# Recognizing a helical face of a bacterial winged helix-turn-helix domain

A helical surface poses a problem of both shape and charge. At this site on a bacterial winged helix-turn-helix domain-containing protein, glycine and alanine lie among bulky aromatic rings, with acidic and basic side chains close by. An antibody Fv must fit this uneven surface without burying polar groups that have no partner.

Target sequence: MISDIGFAAGAIWKKLKEEGEMVITRLKRKTGLPINMFYMGLGWLAREDKLNFRRERRTIYVSLKDEN

Starting Fv: VH: EVQLVESGPALVKPTQTLTLTCSFSGFSLSTDFVIISWIRQPPGKALEWLALILSFTNSSYITYSSSLKTRLTISKDTSKSQVVLTMTNMDPVDTATYYCARIDFLEYSSHGVLDLWGRGTLVTVSS VL: QPVLTQPPSASGTPGQRVTISCSGSSSNIGSNYVSWYQQVPGTAPKLLIYGNNKRPSGVPDRFSGSKSATSASLAISGLQSEDEADYYCAARDSSSSAYVVFGGGTKLTVL

Modelled complex:
Amino acid sequence: MISDIGFAAGAIWKKLKEEGEMVITRLKRKTGLPINMFYMGLGWLAREDKLNFRRERRTIYVSLKDEN
Amino acid sequence: EVQLVESGPALVKPTQTLTLTCSFSGFSLSTDFVIISWIRQPPGKALEWLALILSFTNSSYITYSSSLKTRLTISKDTSKSQVVLTMTNMDPVDTATYYCARIDFLEYSSHGVLDLWGRGTLVTVSS
Amino acid sequence: QPVLTQPPSASGTPGQRVTISCSGSSSNIGSNYVSWYQQVPGTAPKLLIYGNNKRPSGVPDRFSGSKSATSASLAISGLQSEDEADYYCAARDSSSSAYVVFGGGTKLTVL
């Protein structure tokens, strides 16, 4: 379980690193992760303070922070 | 260019502790999500997975082979972009080529794959 | 004893098609993706197939993988002398804490 969350975080990070900012639902689809595992992995990355979230109306965009 | 290089002693005496270092370039432990795994291969025999470390910034998660768990320690040095494997109480049966490899996420890979391997370092354990 | 069973050797002549089998169980091949690694003697392993049947960039399309139930197969068409190597299948095993378990390897000889 906990190692699976770490792998999910890595998959999410890699997709954002390769493709940049994208809509959160598109990111989930591109990783192929189950929805629960996707959000747990996203939570790991968010806890590390490495994500930007941008809300535009009803759409949430996610990206990696550039500082690192 | 992305590379991994193993370093450590070529010879170790029985009962001694082996320390191996995986040094990498083209990516950074301070900025990247990095997963490094150690694998060994006795001469003429199959590959055996040893351990991995998932590293992101100051956080990490570590998993060891259950049969070798009491003998293995893996750590990282973020500033040097290095991962270190320590194996205690070496024995002649531990003679092998030791590899470090990066686990990377290719399309639709849920737990990644061992995409990039170092060249390996032969460690001989003899009296 | 490897969790995944491969024939210890295989052979073929240039231009032929060769298959290498990998037999596992429901806890590994049956429920997890299969990868294949090529190891030319004296060199490090190289990823050849991942996700059961996908090729990373730079791997010729004459290499293909498949999976059915608890078994996997690597096929090499148009066999070439440079294909002479050891081939390992690999998968996660849900009954193990290990990241990956490897097959025992198959030595392919090109005659």
């Amino acid at each position: 379980m906990i190692s699976d969350i770490g792998f999910a975080a890595g998959a999410i990070w890699k997709k954002l690193k390769e493709e940049g900012e994208m809509v959160i639902t598109r990111l989930k689809r591109k990783t192929g992760l189950p929805i629960n595992m996707f959000y747990m992995g996203l939570g790991w990355l968010a806890r590390e303070d490495k994500l930007n979230f941008r809300r535009e109306r009803r759409t949430i965009y996610v990206s990696l922070k550039d500082e690192n | 260019e992305v590379q991994l290089v193993e370093s450590g002693p070529a010879l170790v005496k029985p009962t001694q502790t082996l320390t191996l270092t995986c040094s990498f370039s083209g990516f950074s432990l301070s900025t990247d999500f990095v997963i490094i795994s150690w694998i060994r291969q006795p001469p003429g025999k199959a590959l055996e997975w040893l351990a991995l470390i998932l590293s992101f910034t100051n956080s990490s998660y570590i998993t060891y082979s259950s049969s070798l768990k009491t003998r293995l320690t893996i750590s990282k040095d973020t500033s040097k972009s290095q991962v270190v494997l320590t194996m205690t109480n070496m024995d002649p049966v531990d003679t092998a080529t030791y590899y470090c490899a990066r686990i990377d996420f290719l399309e639709y890979s849920s737990h990644g794959v061992l995409d990039l391997w170092g060249r390996g370092t032969l460690v001989t354990v003899s009296s | 004893q490897p969790v995944l069973t491969q024939p210890p050797s295989a052979s073929g002549t240039p231009g032929q098609r060769v298959t290498i089998s990998c037999s596992g169980s429901s806890s590994n091949i049956g429920s997890n993706y299969v990868s294949w690694y090529q190891q030319v003697p004296g060199t490090a392993p190289k990823l050849l197939i991942y996700g059961n049947n996908k090729r990373p960039s730079g791997v010729p399309d004459r290499f293909s993988g498949s999976k059915s139930a608890t078994s996997a197969s690597l096929a090499i068409s148009g066999l070439q002398s440079e294909d002479e190597a050891d081939y390992y299948c690999a998968a996660r095993d849900s009954s193990s804490s290990a990241y990956v378990v490897f097959g025992g390897g198959t030595k392919l000889t090109v005659l």

All structures and binding outcomes here come from computation, not measurement. Antibody residues are marked HC (heavy chain) or LC (light chain), and unmarked residues belong to the target. Numbering is sequential along each chain and follows no antibody scheme. Each design is built from, and compared with, the best design so far.

## HC Leu54→Met

HC Leu54, in CDR-H2, rests against the ring of Phe7. With methionine in its place, the design ranks higher and becomes the best design so far.

The new side chain lies over Ser3 and Gly6. Glycine leaves a hollow on a helix, which slender, flexible methionine probably enters more easily than branched leucine. Elsewhere, HC Asp32 gains a salt bridge to Lys17 and HC Tyr61 reaches Trp44, while HC Ile35 and LC Tyr99 lose contact with Phe7.

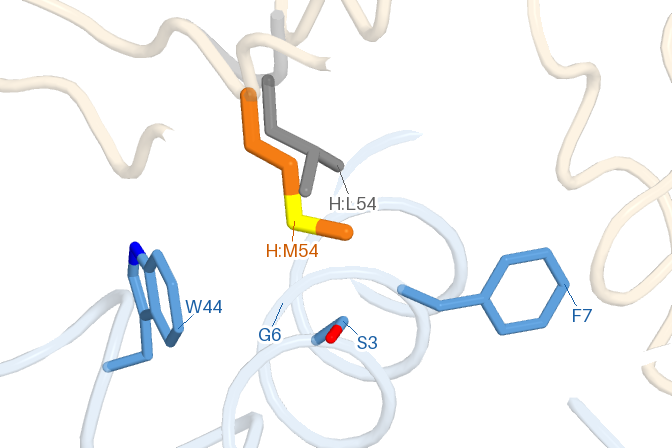
HC Leu54→Met beside Ser3, Gly6, Phe7 and Trp44, with the old side chain gray, the new one orange and target residues blue. Dashes in these pictures mark polar contacts in a single prediction; the text follows the consensus of the predictions, so the two can differ.

## HC Met54→Thr and HC Glu107→Val

HC Met54 covers Ser3 and Gly6, whereas HC Glu107, in CDR-H3, only grazes Phe7. The double mutant ranks far lower.

Its binding geometry is too uncertain for contacts to be assigned. Threonine may be too short to replace methionine, but the valine could also be responsible.

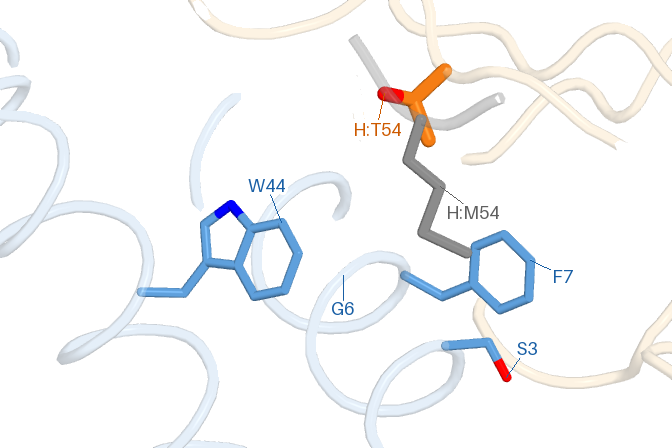
HC Met54→Thr near Ser3, Gly6, Phe7 and Trp44.

## HC Ser110→Val

HC Ser110 sits in CDR-H3, at the fringe of Phe7. This design underperforms in silico.

Valine makes no closer contact there. The changes appear in CDR-H2, where HC Phe56 leaves Trp13, Leu45 and Lys50 for Trp44, and its neighbors form new hydrogen bonds. Local contacts do not explain the decline.

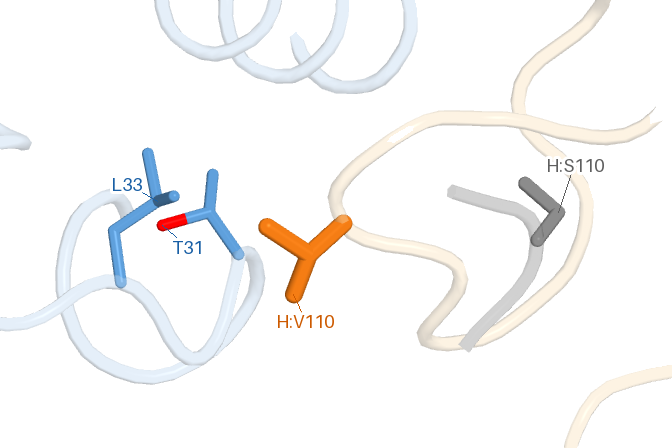
HC Ser110→Val with target Thr31 and Leu33, the old binder superimposed on the new pose.

## HC Asp32→Asn

In CDR-H1, HC Asp32 leans on Trp13 and pairs with Lys17. Exchanging its carboxylate for an amide gives a design that ranks lower.

Asparagine keeps the Trp13 contact but cannot form the salt bridge. Negative charge plausibly suits this lysine-rich stretch of helix, although HC Phe56 also loses contacts.

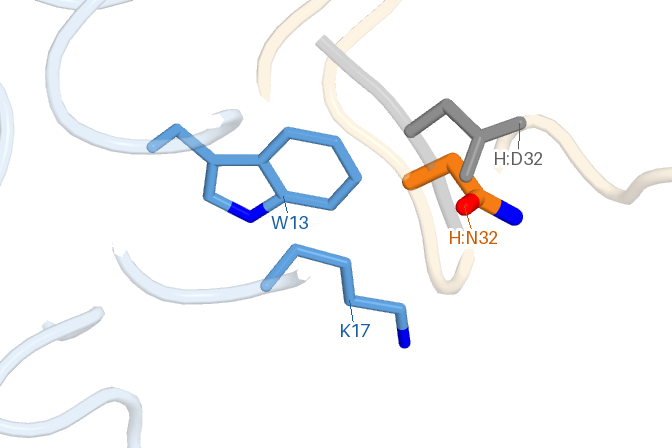
HC Asp32→Asn beside Trp13 and Lys17.

## HC Phe56→Lys

The ring of HC Phe56 touches Trp13, Leu45, Glu48 and Lys50. The lysine variant underperforms in silico.

Lysine lies along Trp44 and Glu48 without forming a salt bridge, and HC Ser59 loses its hydrogen bond to Glu48. A long cationic side chain may be hard to accommodate in a partly nonpolar patch near Lys50.

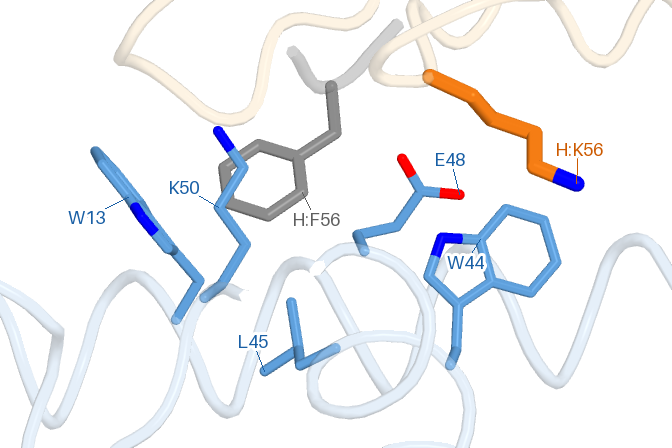
HC Phe56→Lys among Trp13, Trp44, Leu45, Glu48 and Lys50.

## HC Thr31→Met and LC Arg92→Asp

HC Thr31 just brushes Trp13, and LC Arg92, in CDR-L3, forms a salt bridge with Asp4. Together these mutations rank far lower.

The pose shifts, and HC Thr57 loses its hold on Glu48 and Lys50. The methionine meets Glu67, while the aspartate finds no stable partner. Repulsion from Asp4 is a reasonable suspicion, but the two mutations cannot be separated.

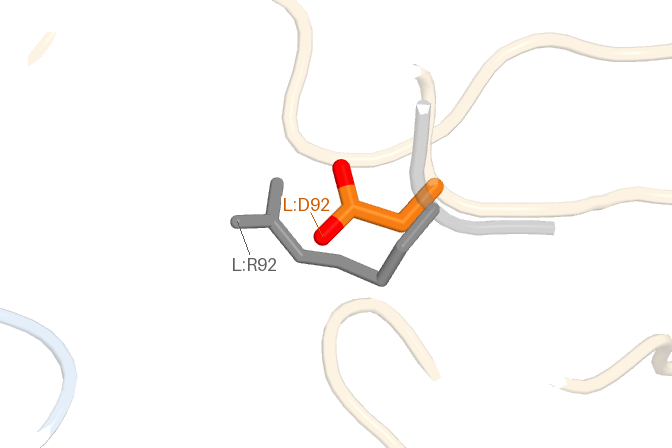
LC Arg92→Asp, with the old binder superimposed on the new pose and no target residue near enough to show.

## HC Met54→His

Here the methionine over Ser3 and Gly6 is changed alone. The design falls far lower in the ranking.

Histidine retains Gly6 but not Ser3, and HC Phe56 parts from Leu45. A rigid, polar ring probably fits this shallow hollow much less well than a pliable nonpolar chain.

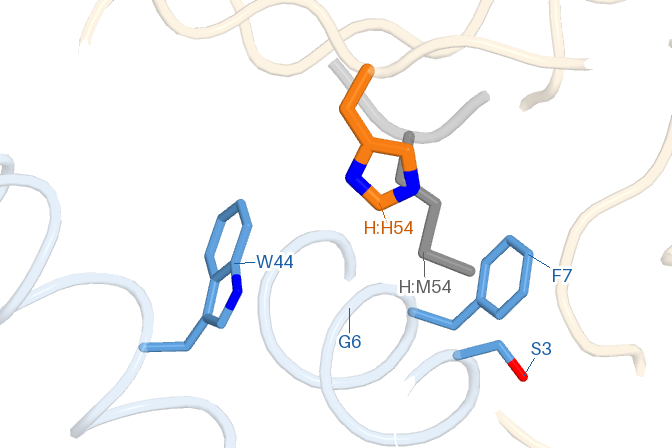
HC Met54→His near Ser3, Gly6, Phe7 and Trp44.

## HC Phe33→Leu

HC Phe33, in CDR-H1, spans Gly6, Ala9, Gly10, Trp13 and Leu45. With leucine, the Fv underperforms in silico.

Of these contacts, only Gly10 and Trp13 remain. Both side chains are hydrophobic, so shape is the likely difference: a broad ring can lie across the small residues of one helix and still reach Leu45 on another.

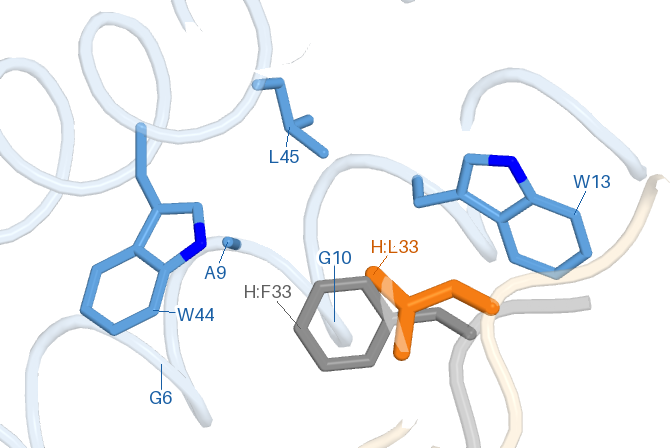
HC Phe33→Leu with Gly6, Ala9, Gly10, Trp13, Trp44 and Leu45.

## HC Thr57→Trp

HC Thr57 hydrogen-bonds to Glu48 and touches Lys50. The tryptophan design ranks about level with the best design so far, which stays in place.

The indole contacts Trp13, Leu45, Glu48 and Lys50, and the backbone bonds to Glu48. However, HC Phe56 gives up Trp13 and Leu45, and HC Phe33 also loses Leu45. One ring seems simply to take over surface that others already covered.

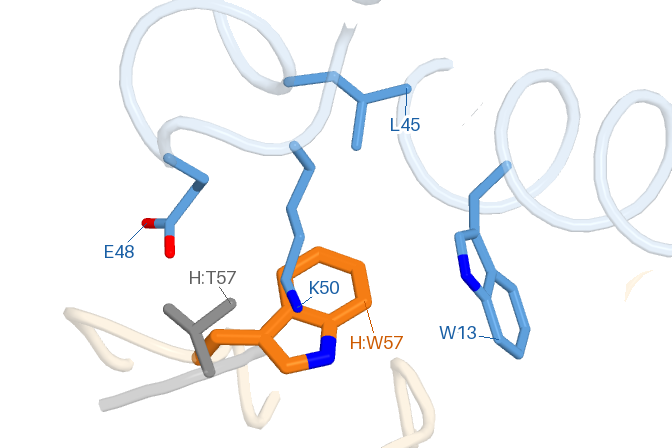
HC Thr57→Trp against Trp13, Leu45, Glu48 and Lys50.

## LC Arg92→Phe

This mutation replaces the arginine that pairs with Asp4. The ranking is essentially unchanged, and arginine is retained.

Phenylalanine only skims Asp4, while HC Ser59 gains a hydrogen bond to Trp44. The salt bridge thus appears dispensable, perhaps because water competes well for both charges.

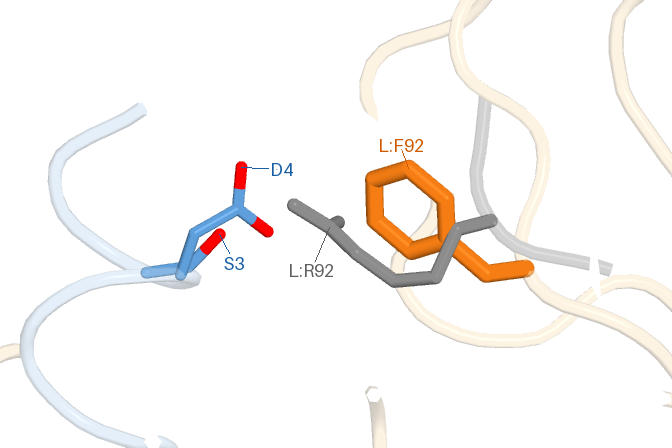
LC Arg92→Phe near Ser3 and Asp4.

## HC Phe56→Leu and HC Thr57→Gly

HC Phe56 contacts Trp13, Leu45, Glu48 and Lys50, and its neighbor HC Thr57 bonds to Glu48 and touches Lys50. Shrinking both yields a design that outperforms in silico, and both mutations are carried forward.

Leucine touches only Lys50, which glycine scarcely reaches, and HC Ile35 returns to Phe7. So much lost contact does not readily explain a gain. Less bulk and a more flexible backbone may let CDR-H2 settle, but neither mutation can be credited alone.

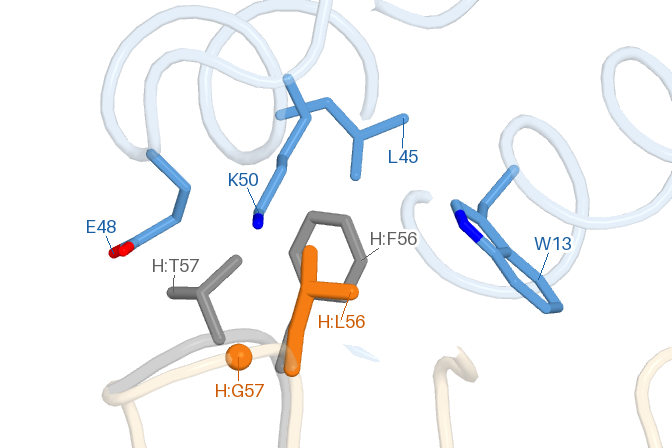
HC Phe56→Leu and HC Thr57→Gly beside Trp13, Leu45, Glu48 and Lys50.

## HC Leu56→Asn and HC Ser110→Pro

HC Leu56 rests against Lys50, and HC Ser110 remains marginal to Phe7. This pair ranks higher and defines the new best design so far.

Asparagine hydrogen-bonds to the backbone of Trp44 and nestles against Trp44 and Glu48. HC Phe33 extends to Trp44, HC Met54 adds Phe7, and the HC Thr31 backbone bonds to Lys50, although the salt bridge to Lys17 disappears. The compact amide may anchor CDR-H2, while proline, still hardly touching Phe7, may stiffen CDR-H3. Their separate contributions are unknown.

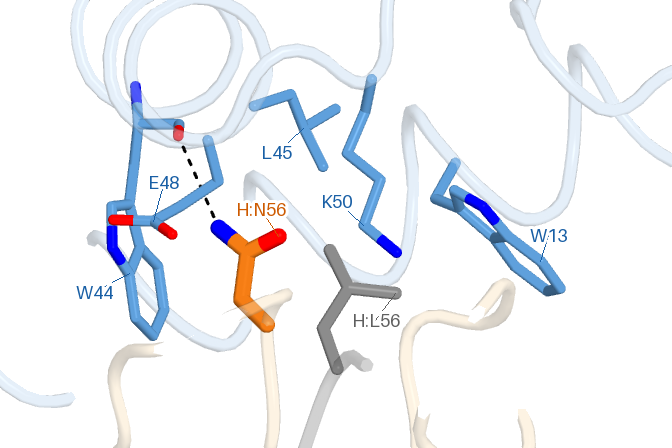
HC Leu56→Asn among Trp13, Trp44, Leu45, Glu48 and Lys50.

## HC Thr31→Tyr and HC Phe105→Gln

HC Thr31 bonds to Lys50 through its backbone, while HC Phe105, in CDR-H3, covers Phe7, Gly10, Ala11 and Lys14. The design ranks much the same and is not adopted.

Tyrosine keeps the Lys50 bond, meets Trp13, Asp66 and Glu67, and bonds to the Lys65 backbone. Glutamine stays against Phe7 and Gly10 and bonds to the backbone of Phe7 and Ala11. Both may be tolerated, or a gain at one may hide a loss at the other.

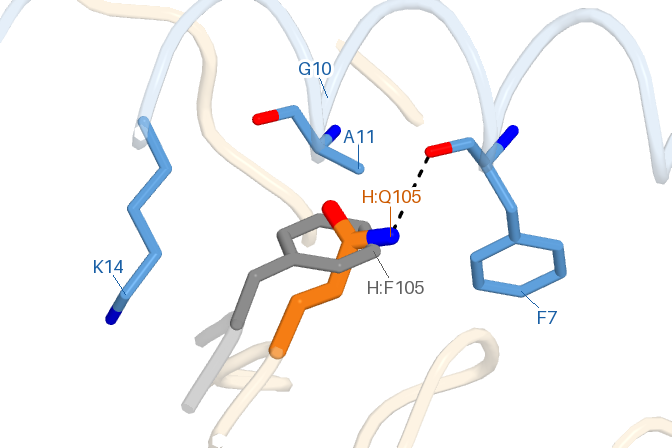
HC Phe105→Gln over Phe7, Gly10, Ala11 and Lys14.

## HC Asp32→Ser and HC Tyr61→Trp

HC Asp32 now touches only Trp13, and HC Tyr61, in CDR-H2, lies against Ile2 and Ser3. The combination underperforms in silico.

Those contacts persist and the tryptophan adds Trp44, so contacts alone do not account for the result. Loss of longer-range attraction to the target's lysines would agree with the HC Asp32→Asn design, but the larger ring could also be at fault.

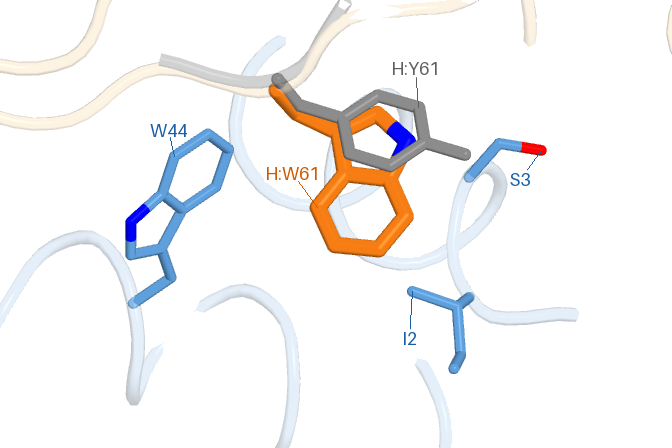
HC Tyr61→Trp with Ile2, Ser3 and Trp44.

## HC Phe105→Tyr and HC His111→Phe

HC Phe105 spreads across Phe7, Gly10, Ala11 and Lys14, and HC His111 touches Phe7 while hydrogen-bonding to Asp4. With both mutated, the design ranks lower.

Tyrosine preserves its predecessor's contacts and adds a bond to the Phe7 backbone. Phenylalanine keeps Phe7 but cannot bond to Asp4, which pairs with LC Arg92 instead. The lost histidine bond is a plausible cause, though a cost of burying the tyrosine hydroxyl cannot be excluded.

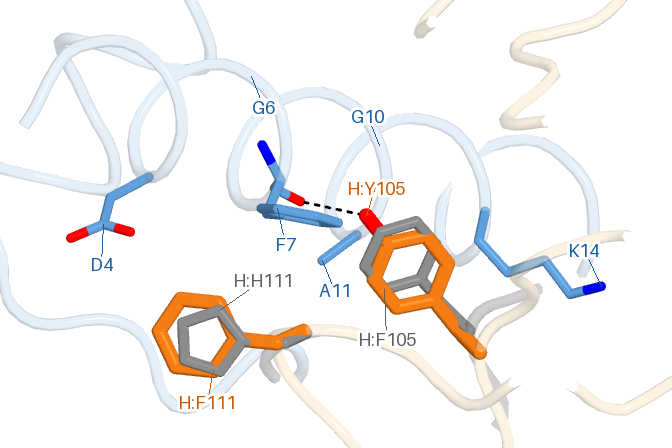
HC Phe105→Tyr and HC His111→Phe near Asp4, Gly6, Phe7, Gly10, Ala11 and Lys14.

## HC Asp104→Arg

HC Asp104, in CDR-H3, forms a salt bridge with Lys14. Reversing its charge causes the design to underperform in silico.

Arginine places a positive charge close to that of Lys14. The likeliest explanation is that attraction has become repulsion.

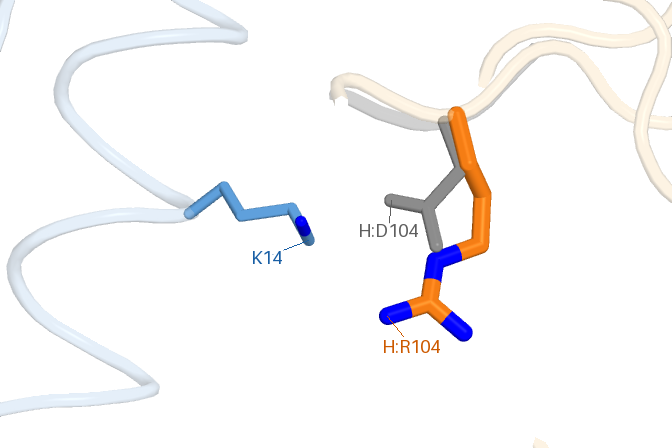
HC Asp104→Arg beside Lys14.

## HC Met54→Ser and HC Asn56→Phe

HC Met54 lies over Ser3, Gly6 and Phe7, while HC Asn56 bonds to the Trp44 backbone and touches Glu48. This design ranks far lower.

Serine reaches only Trp44. Phenylalanine resumes its contacts with Trp13, Leu45, Glu48 and Lys50, but the bond to the Trp44 backbone is gone, as is that between HC Thr31 and Lys50. Vacating the hollow at Gly6 and removing the amide probably both matter, in unknown proportion.

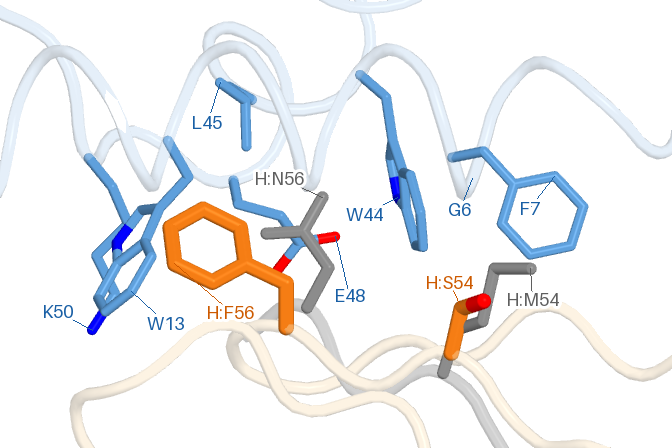
HC Asn56→Phe and HC Met54→Ser with Gly6, Phe7, Trp13, Trp44, Leu45, Glu48 and Lys50.

## The best design overall

The best design carries HC Leu54→Met, HC Phe56→Asn, HC Thr57→Gly and HC Ser110→Pro. It ranks far higher than the starting Fv, and its interface is predicted with confidence.

Final Fv: VH: EVQLVESGPALVKPTQTLTLTCSFSGFSLSTDFVIISWIRQPPGKALEWLALIMSNGNSSYITYSSSLKTRLTISKDTSKSQVVLTMTNMDPVDTATYYCARIDFLEYSPHGVLDLWGRGTLVTVSS VL: QPVLTQPPSASGTPGQRVTISCSGSSSNIGSNYVSWYQQVPGTAPKLLIYGNNKRPSGVPDRFSGSKSATSASLAISGLQSEDEADYYCAARDSSSSAYVVFGGGTKLTVL

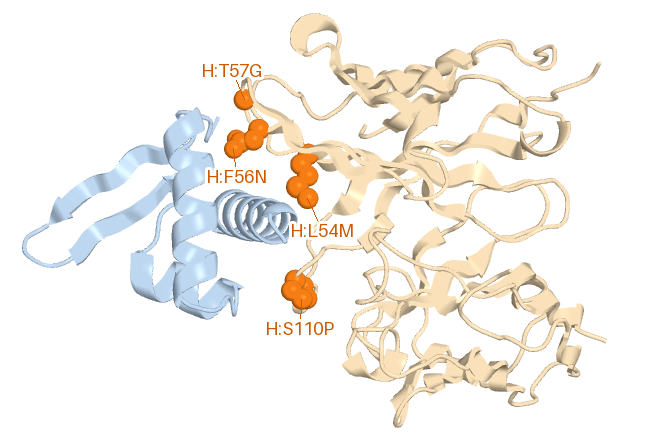
The final complex, with the target pale blue, the binder pale orange and side chains that differ from the start as orange spheres.

## What this target asks of a binder

The predictions favor close-fitting nonpolar cover over the helix that bears Gly6, Phe7 and Gly10. Flexible HC Met54 suits the hollow at Gly6, and aromatic HC Phe33 bridges to Trp13, Trp44 and Leu45. HC Ile35, HC Phe105, HC His111 and LC Tyr99 gather around Phe7, though the ring of HC Phe105 may be replaceable.

Around this core, they favor acidic HC Asp104 opposite Lys14, acidic HC Asp32 near the lysines and, less certainly, a hydrogen-bonding HC His111 at Asp4. Near Trp44 and Glu48, the preferred CDR-H2 is compact and polar, with HC Asn56, HC Asn58 and HC Ser59 making hydrogen bonds. HC Gly57 and HC Pro110 belong to the favored combination, but neither was tested alone.

The predictions argue against histidine at HC 54, and probably short polar residues there too. They also disfavor leucine at HC 33, valine at HC 110, and positive charge at HC 56 or HC 104. Added aromatic bulk brings no predicted gain in any design here, so fit and well-placed polar partners appear to matter more than sheer contact.